# Reshaping a minibinder against a DUF4304 protein

The target was a DUF4304 domain-containing protein from Alteromonadaceae.

Target sequence: MDKKLERSNADKVLRMLTNQIKALGFTRTKPTIWVREREHLVQFIHIHKFTFGPFFRIHTCVRPLNSELEFVALFGPIEQELNELARFEYAEEPSSIEKCASAMSQFISTCSEEWYSTLGTSTALLSSQSVLDAQEQMSLRESLDGKSKASNIERTRFLLKIA

Starting minibinder: MILRFRDSNSPATIRPARQKGRPVVVVYWTDEDGDEQQKTFRAKGYTTEELIALAAEDLDLEL

Modelled complex:
Amino acid sequence: MDKKLERSNADKVLRMLTNQIKALGFTRTKPTIWVREREHLVQFIHIHKFTFGPFFRIHTCVRPLNSELEFVALFGPIEQELNELARFEYAEEPSSIEKCASAMSQFISTCSEEWYSTLGTSTALLSSQSVLDAQEQMSLRESLDGKSKASNIERTRFLLKIA
Amino acid sequence: MILRFRDSNSPATIRPARQKGRPVVVVYWTDEDGDEQQKTFRAKGYTTEELIALAAEDLDLEL
């Protein structure tokens, strides 16, 4: 596949995906990030575009609104905890674009949503099974205690481009 | 340790570390918007070398 066509088709897949997961409450805020705010958490999807072939990988992620991190950390399931390294492939044909976007949307509406409802809840994120490190867990606990810092929330909104 | 994305040849910094006595690998890179990204790779029973290979596969880095 020509590299220009590959990039153009990648953009089409991601635009179609954006429309398909809007009903789940996700808004695209960066070329590779879709966000959904839930209580004291930002649930976000990071999509990694590969050039080894015309395919994507989906990272299911969470960040406490009150996080003190000054960068975007992709906390979420990994291979031992939930994640299988799913690849979502597209091709030159226009029908492949819709199939790829639909497969990615299906993964988000099933696998990602399952994780958010089980191991991605505030309760689970404060447990021994948490994907969050100790500092991120403290930030989440502070939120639950009504002790969020406005500067932390502002930083999270800035880093994830939330309006 | 520095690896590179296959598509852009942009650098990614690989840092071995330990978390609760187990090996982990932390990967840092700058995304297309110029924003810093980080991902930690951990897997029960994996060596540091296996975690680096896992990170390279996940992020499409050239070993």

All structures and effects on binding described here were computed rather than measured.

## A binder loop and the fourth strand

With K20R in place, predicted binding rose. The lysine in this binder loop had no lasting partner, whereas arginine hydrogen-bonded to the target's Q137 and to the backbone of its S130 and L132. Arginine's broad tip can donate hydrogen bonds in several directions, which probably suited this site. The variant became the working design.

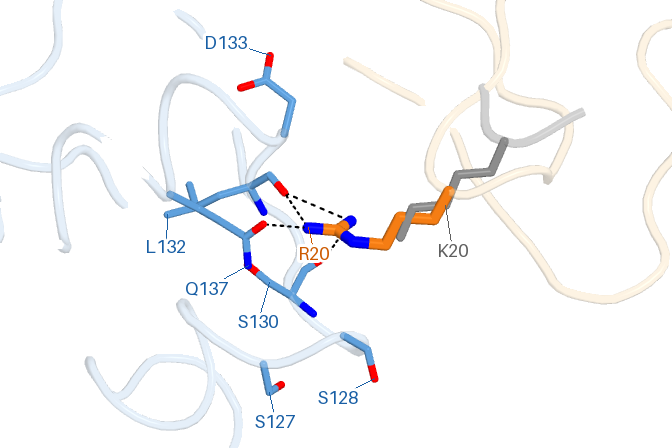
K20R near the target's S130, L132 and Q137, with the old side chain gray, the new one orange and target residues blue. These views use one predicted model apiece and draw its polar contacts as dashes; only those that persist from model to model count as bonds in the text.

Next came D35L, on the binder's fourth strand, and its modelled binding was weaker than the working design's. Aspartate had formed a salt bridge with the target's K30, while leucine only grazed that lysine and the target's F158 and L159. A charge pair had apparently been traded for very little packing, and D35 stayed.

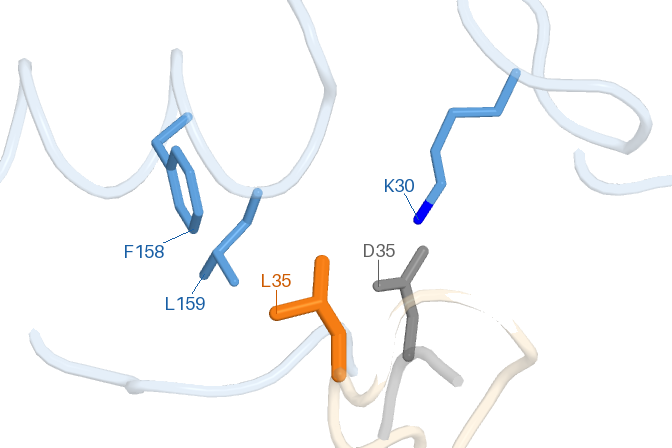
D35L beside the target's K30, F158 and L159.

The complex bearing K39R, further along the strand, was predicted to be looser. Arginine kept lysine's contacts with the target's H59 and L74 and added a hydrogen bond to the L74 backbone. Elsewhere, the binder's E57 lost its salt bridge to the target's R57. The larger tip may have disturbed its surroundings, and lysine was retained.

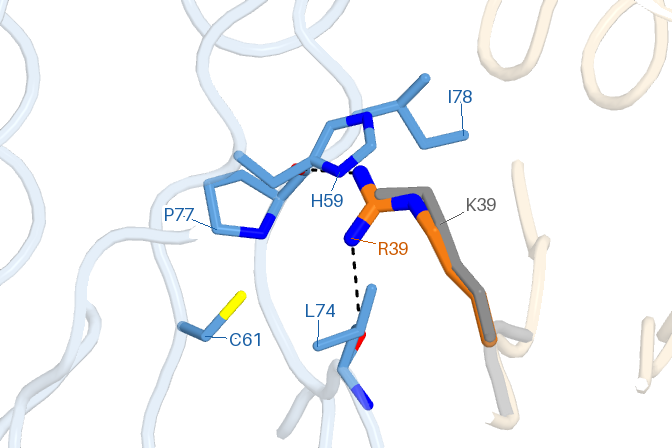
K39R among the target's H59, L74, P77 and I78.

With Q37L on the same strand, computed binding climbed sharply. Glutamine had only brushed the target's V72 and L74, but leucine settled against its H46 and V72, and the binder's D35 came to rest on the target's K30. Covering this patch with a nonpolar side chain likely outweighed the loss, here too, of the bridge from binder E57 to target R57. Q37L joined the working design.

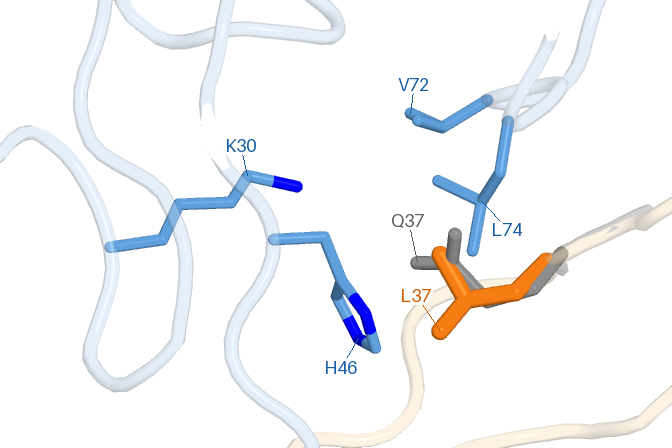
Q37L with the target's K30, H46, V72 and L74.

The following design carried L37R, and its predicted binding was far weaker. Arginine still touched the target's V72, but gave up leucine's contact with its H46 and brought a positive charge close to its K30. Other contacts shifted in both directions. Poorer packing and charge repulsion plausibly acted together, so L37 remained.

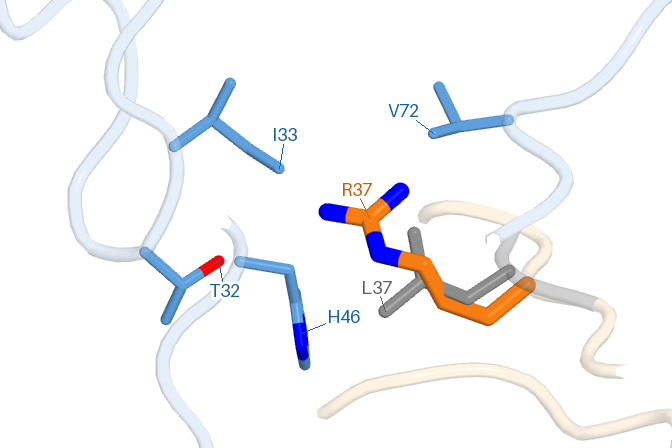
L37R near the target's T32, I33, H46 and V72.

## The strands and the neighboring helix

A binder bearing Q19R, on the second strand, was expected to hold the target about as tightly as the working design. Glutamine had leaned on the target's D133, whereas arginine only skimmed its F75, V131 and D133. The nearby opposite charge did not give arginine a salt bridge, and the mutation was left out.

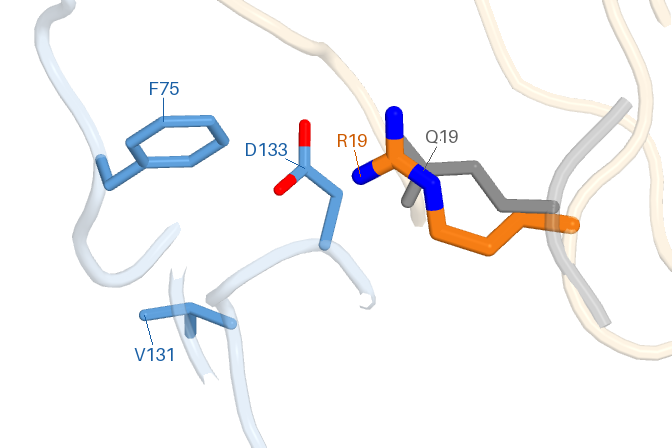
Q19R beside the target's F75, V131 and D133.

With K39E/L59F, predicted binding fell steeply. In the working design, K39 lay against the target's H59 and L74 and paired with its E79, while L59, on the binder's helix, rested on the target's H48 and made a backbone hydrogen bond to it. The mutant could not be placed reliably, so its contacts are unknown. Charge reversal or the bulkier ring could have been responsible, and neither was kept.

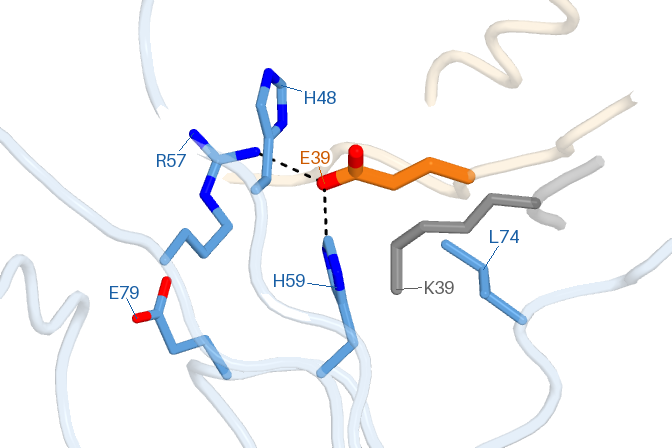
K39E with the target's H48, R57, H59, L74 and E79.

For the E36D variant, modelled binding was on par with the working design. Both acids made the same backbone-to-backbone hydrogen bond from the fourth strand to the target's V72, which probably explains why shortening the side chain mattered little. E36 stayed.

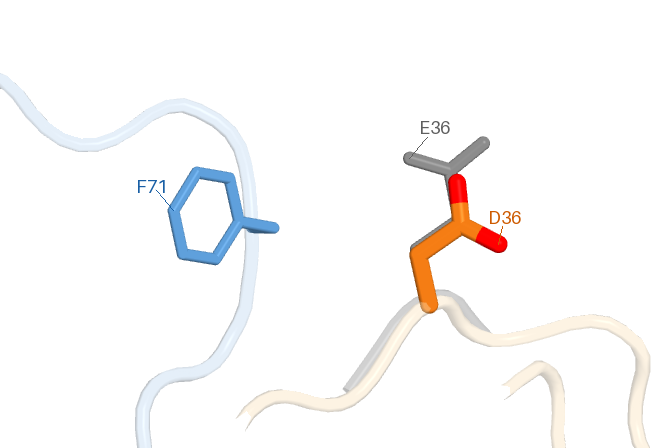
E36D next to the target's F71.

The complex carrying L59Y was predicted to be much looser. Tyrosine touched the target's H48 and H59, but leucine's backbone hydrogen bond to H48 was gone. The binder's R6, E57 and D58 also lost their packing against the target's F52, L85 and H59, respectively. The ring may have nudged the helix out of place, and leucine was retained.

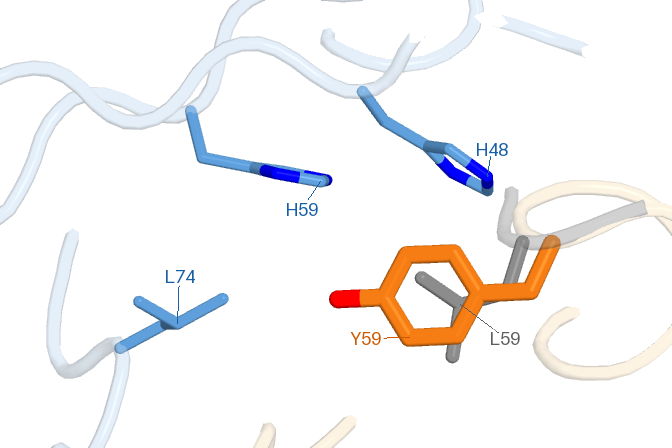
L59Y among the target's H48, H59 and L74.

With E36D/R42Y, computed binding stayed level. Binder position 36 again held its backbone bond to the target's V72. In the loop after the strand, arginine had lain against the target's I78 and V131, while tyrosine scarcely reached I78. Those loop contacts seemed dispensable, but neither mutation was adopted.

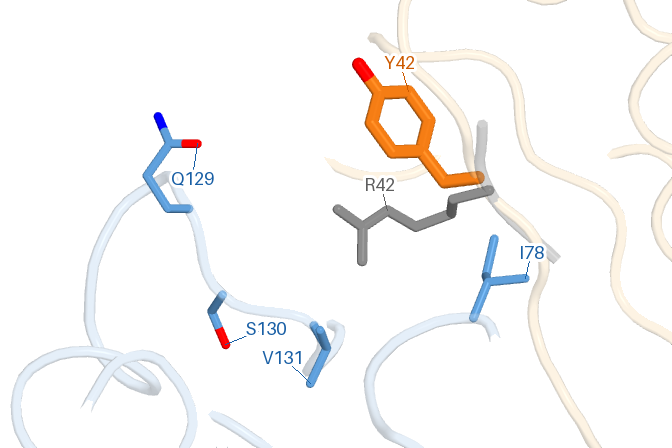
R42Y near the target's I78, S130 and V131.

Q38I/K39V changed adjacent residues of the fourth strand, and its predicted binding was far weaker. Isoleucine preserved glutamine's packing on the target's F71 and A73 and its backbone bonds to V72 and L74. Valine still met the target's L74 but lost lysine's contacts with its H59 and E79, and the binder's W29 and E57 lost contacts too. This points toward the shortened residue 39, although the mutations were not separated. Both were discarded.

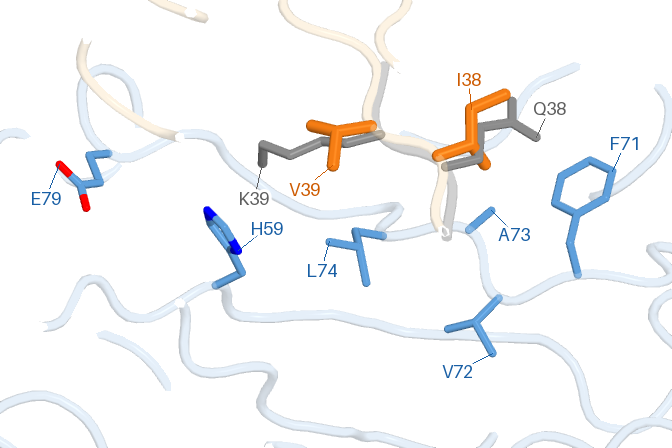
Q38I/K39V with the target's H59, F71, V72, A73, L74 and E79.

## The binder's first strand, its loop and the helix

The complex with R6W was predicted to be about as tight as before. Like arginine, tryptophan lay against the target's F52, and it added a backbone hydrogen bond to the neighboring T51. With contacts both gained and lost elsewhere, the extra bond from this loop brought no evident advantage, and R6 stayed.

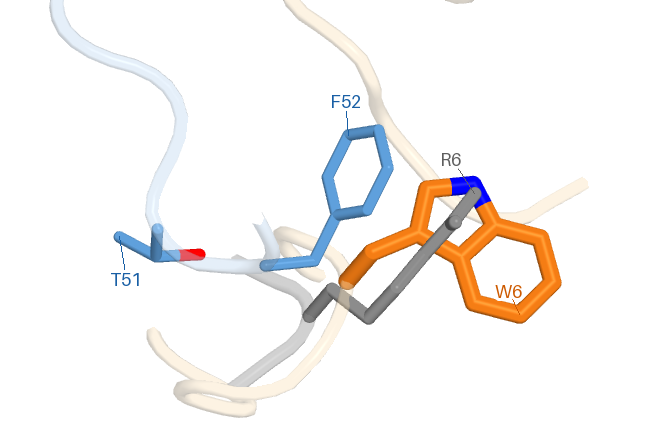
R6W beside the target's T51 and F52.

With D7G/E57D in place, modelled binding improved. In the loop, glycine gave up aspartate's salt bridge to the target's K3 and only brushed its T51 and F52. On the helix, the shorter acid left the target's L85 and R87 and formed a salt bridge with its R57, keeping the backbone hydrogen bond there.

The binder's F5 also gained contact with the target's H48, as did binder F41 and L54 with target I78. The binder may have seated more snugly, though neither mutation can be credited alone. Both entered the working design.

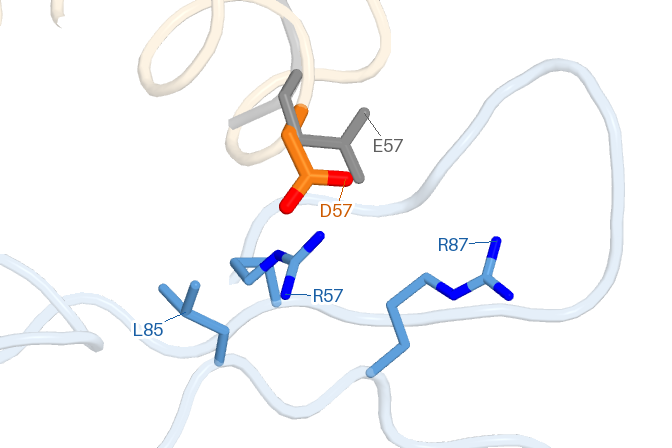
E57D with the target's R57, L85 and R87.

The next design carried F5L/K39R, and its computed binding was weaker. On the first strand, phenylalanine had rested on the target's H48, which the smaller leucine hardly reached. Arginine kept the contacts with the target's H59 and L74 and hydrogen-bonded to the backbone of its L74 and P77. Since K39R had already fared worse alone, the cost of F5L remained uncertain. The pair was dropped.

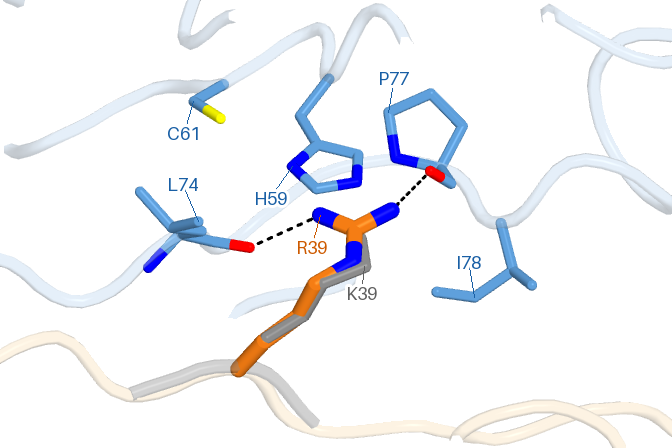
K39R near the target's H59, C61, L74 and P77.

## Around the turn between the third and fourth strands

The complex bearing E32Q/E36V was expected to be no different in strength. Glutamine exchanged a salt bridge with the target's R7 for contact with its P31. Valine kept the backbone bond to the target's V72 and added packing against its F71. The binder's D31 and D33 gained salt bridges to the target's K30, so gains and losses may have balanced. The working design was unchanged.

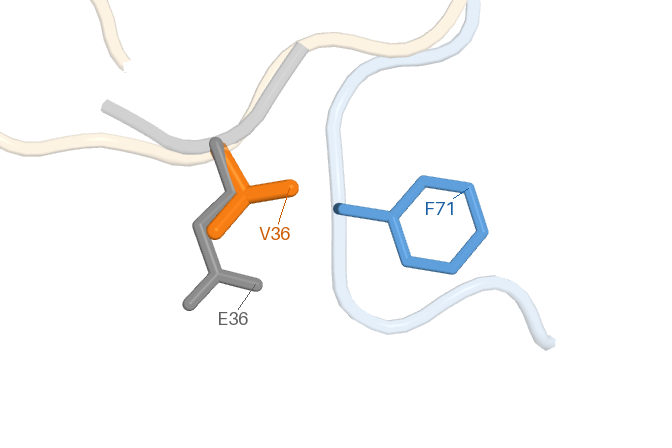
E36V next to the target's F71.

With D31E on the third strand, predicted binding held steady. Aspartate had only grazed the target's T32, while the longer glutamate lay against it and hydrogen-bonded to both it and the target's H46. The added contacts did not explain the flat result, and D31 stayed.

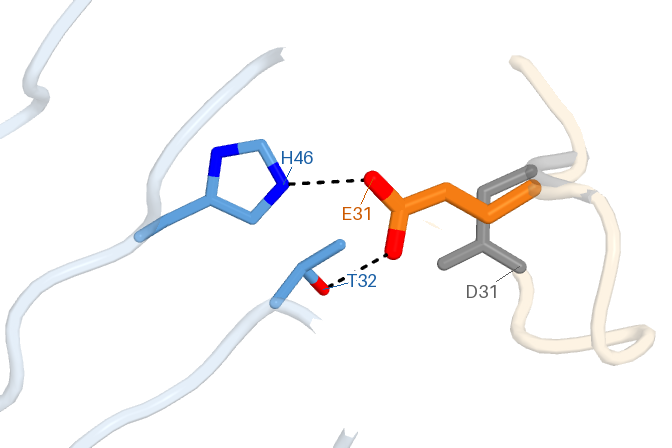
D31E beside the target's T32 and H46.

For D33E, in the turn itself, modelled binding roughly matched the working design's. Either acid rested on the target's P31, suggesting that the added length offered little. The binder's D58 lost its salt bridge to the target's R57 without an evident penalty. The mutation was not kept.

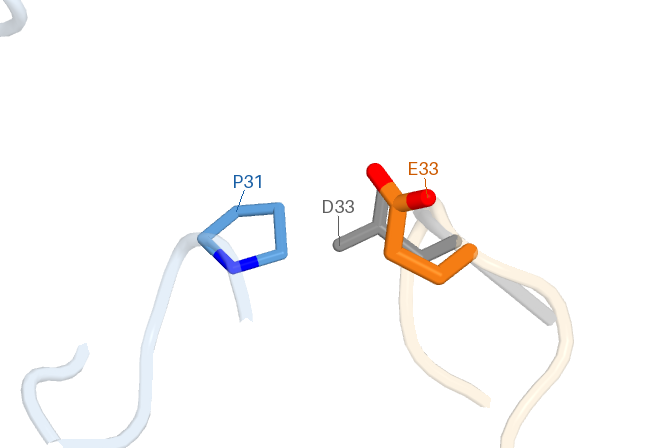
D33E next to the target's P31.

## What this target wants from a binder

The best design overall carried D7G/K20R/Q37L/E57D. It was predicted to bind far better than the starting minibinder, with a confidently modelled interface.

Final sequence: MILRFRGSNSPATIRPARQRGRPVVVVYWTDEDGDELQKTFRAKGYTTEELIALAADDLDLEL

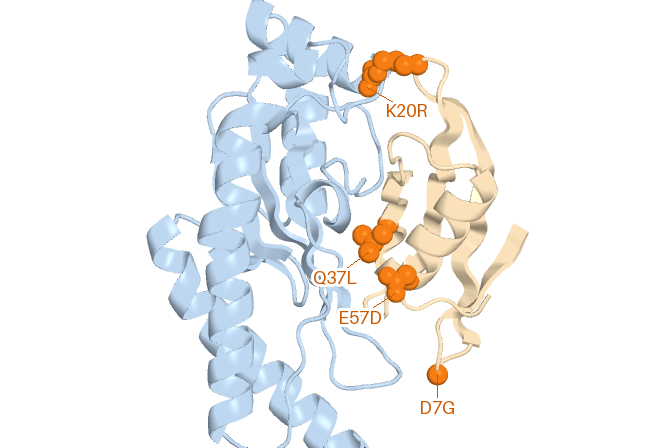
The whole final complex, with the target pale blue, the binder pale orange and the side chains that differ from the start as orange spheres.

The predictions favor a binder strand whose backbone, at positions 36 and 38, pairs with the target's V72 and L74. Position 36 tolerated different side chains, but others along the strand were choosier. The preferred set was aspartate at 35 facing the target's K30, nonpolar leucine at 37 against its H46 and V72, and lysine at 39 lying along its H59 and L74.

Around that strand, the predictions favor arginine at binder position 20 to reach the target's loop backbone, and leucine at 59 against the target's H48, possibly helped by the binder's F5. Glycine at 7 and a short acid at 57 were favored as a pair.

They argue against a positive charge at binder position 37, leucine at 35 and a bulky aromatic at 59, and every design that replaced K39 fared worse. Extra hydrogen bonds alone were a poor guide, since those added at positions 6, 31 and 39 brought no gain in predicted binding.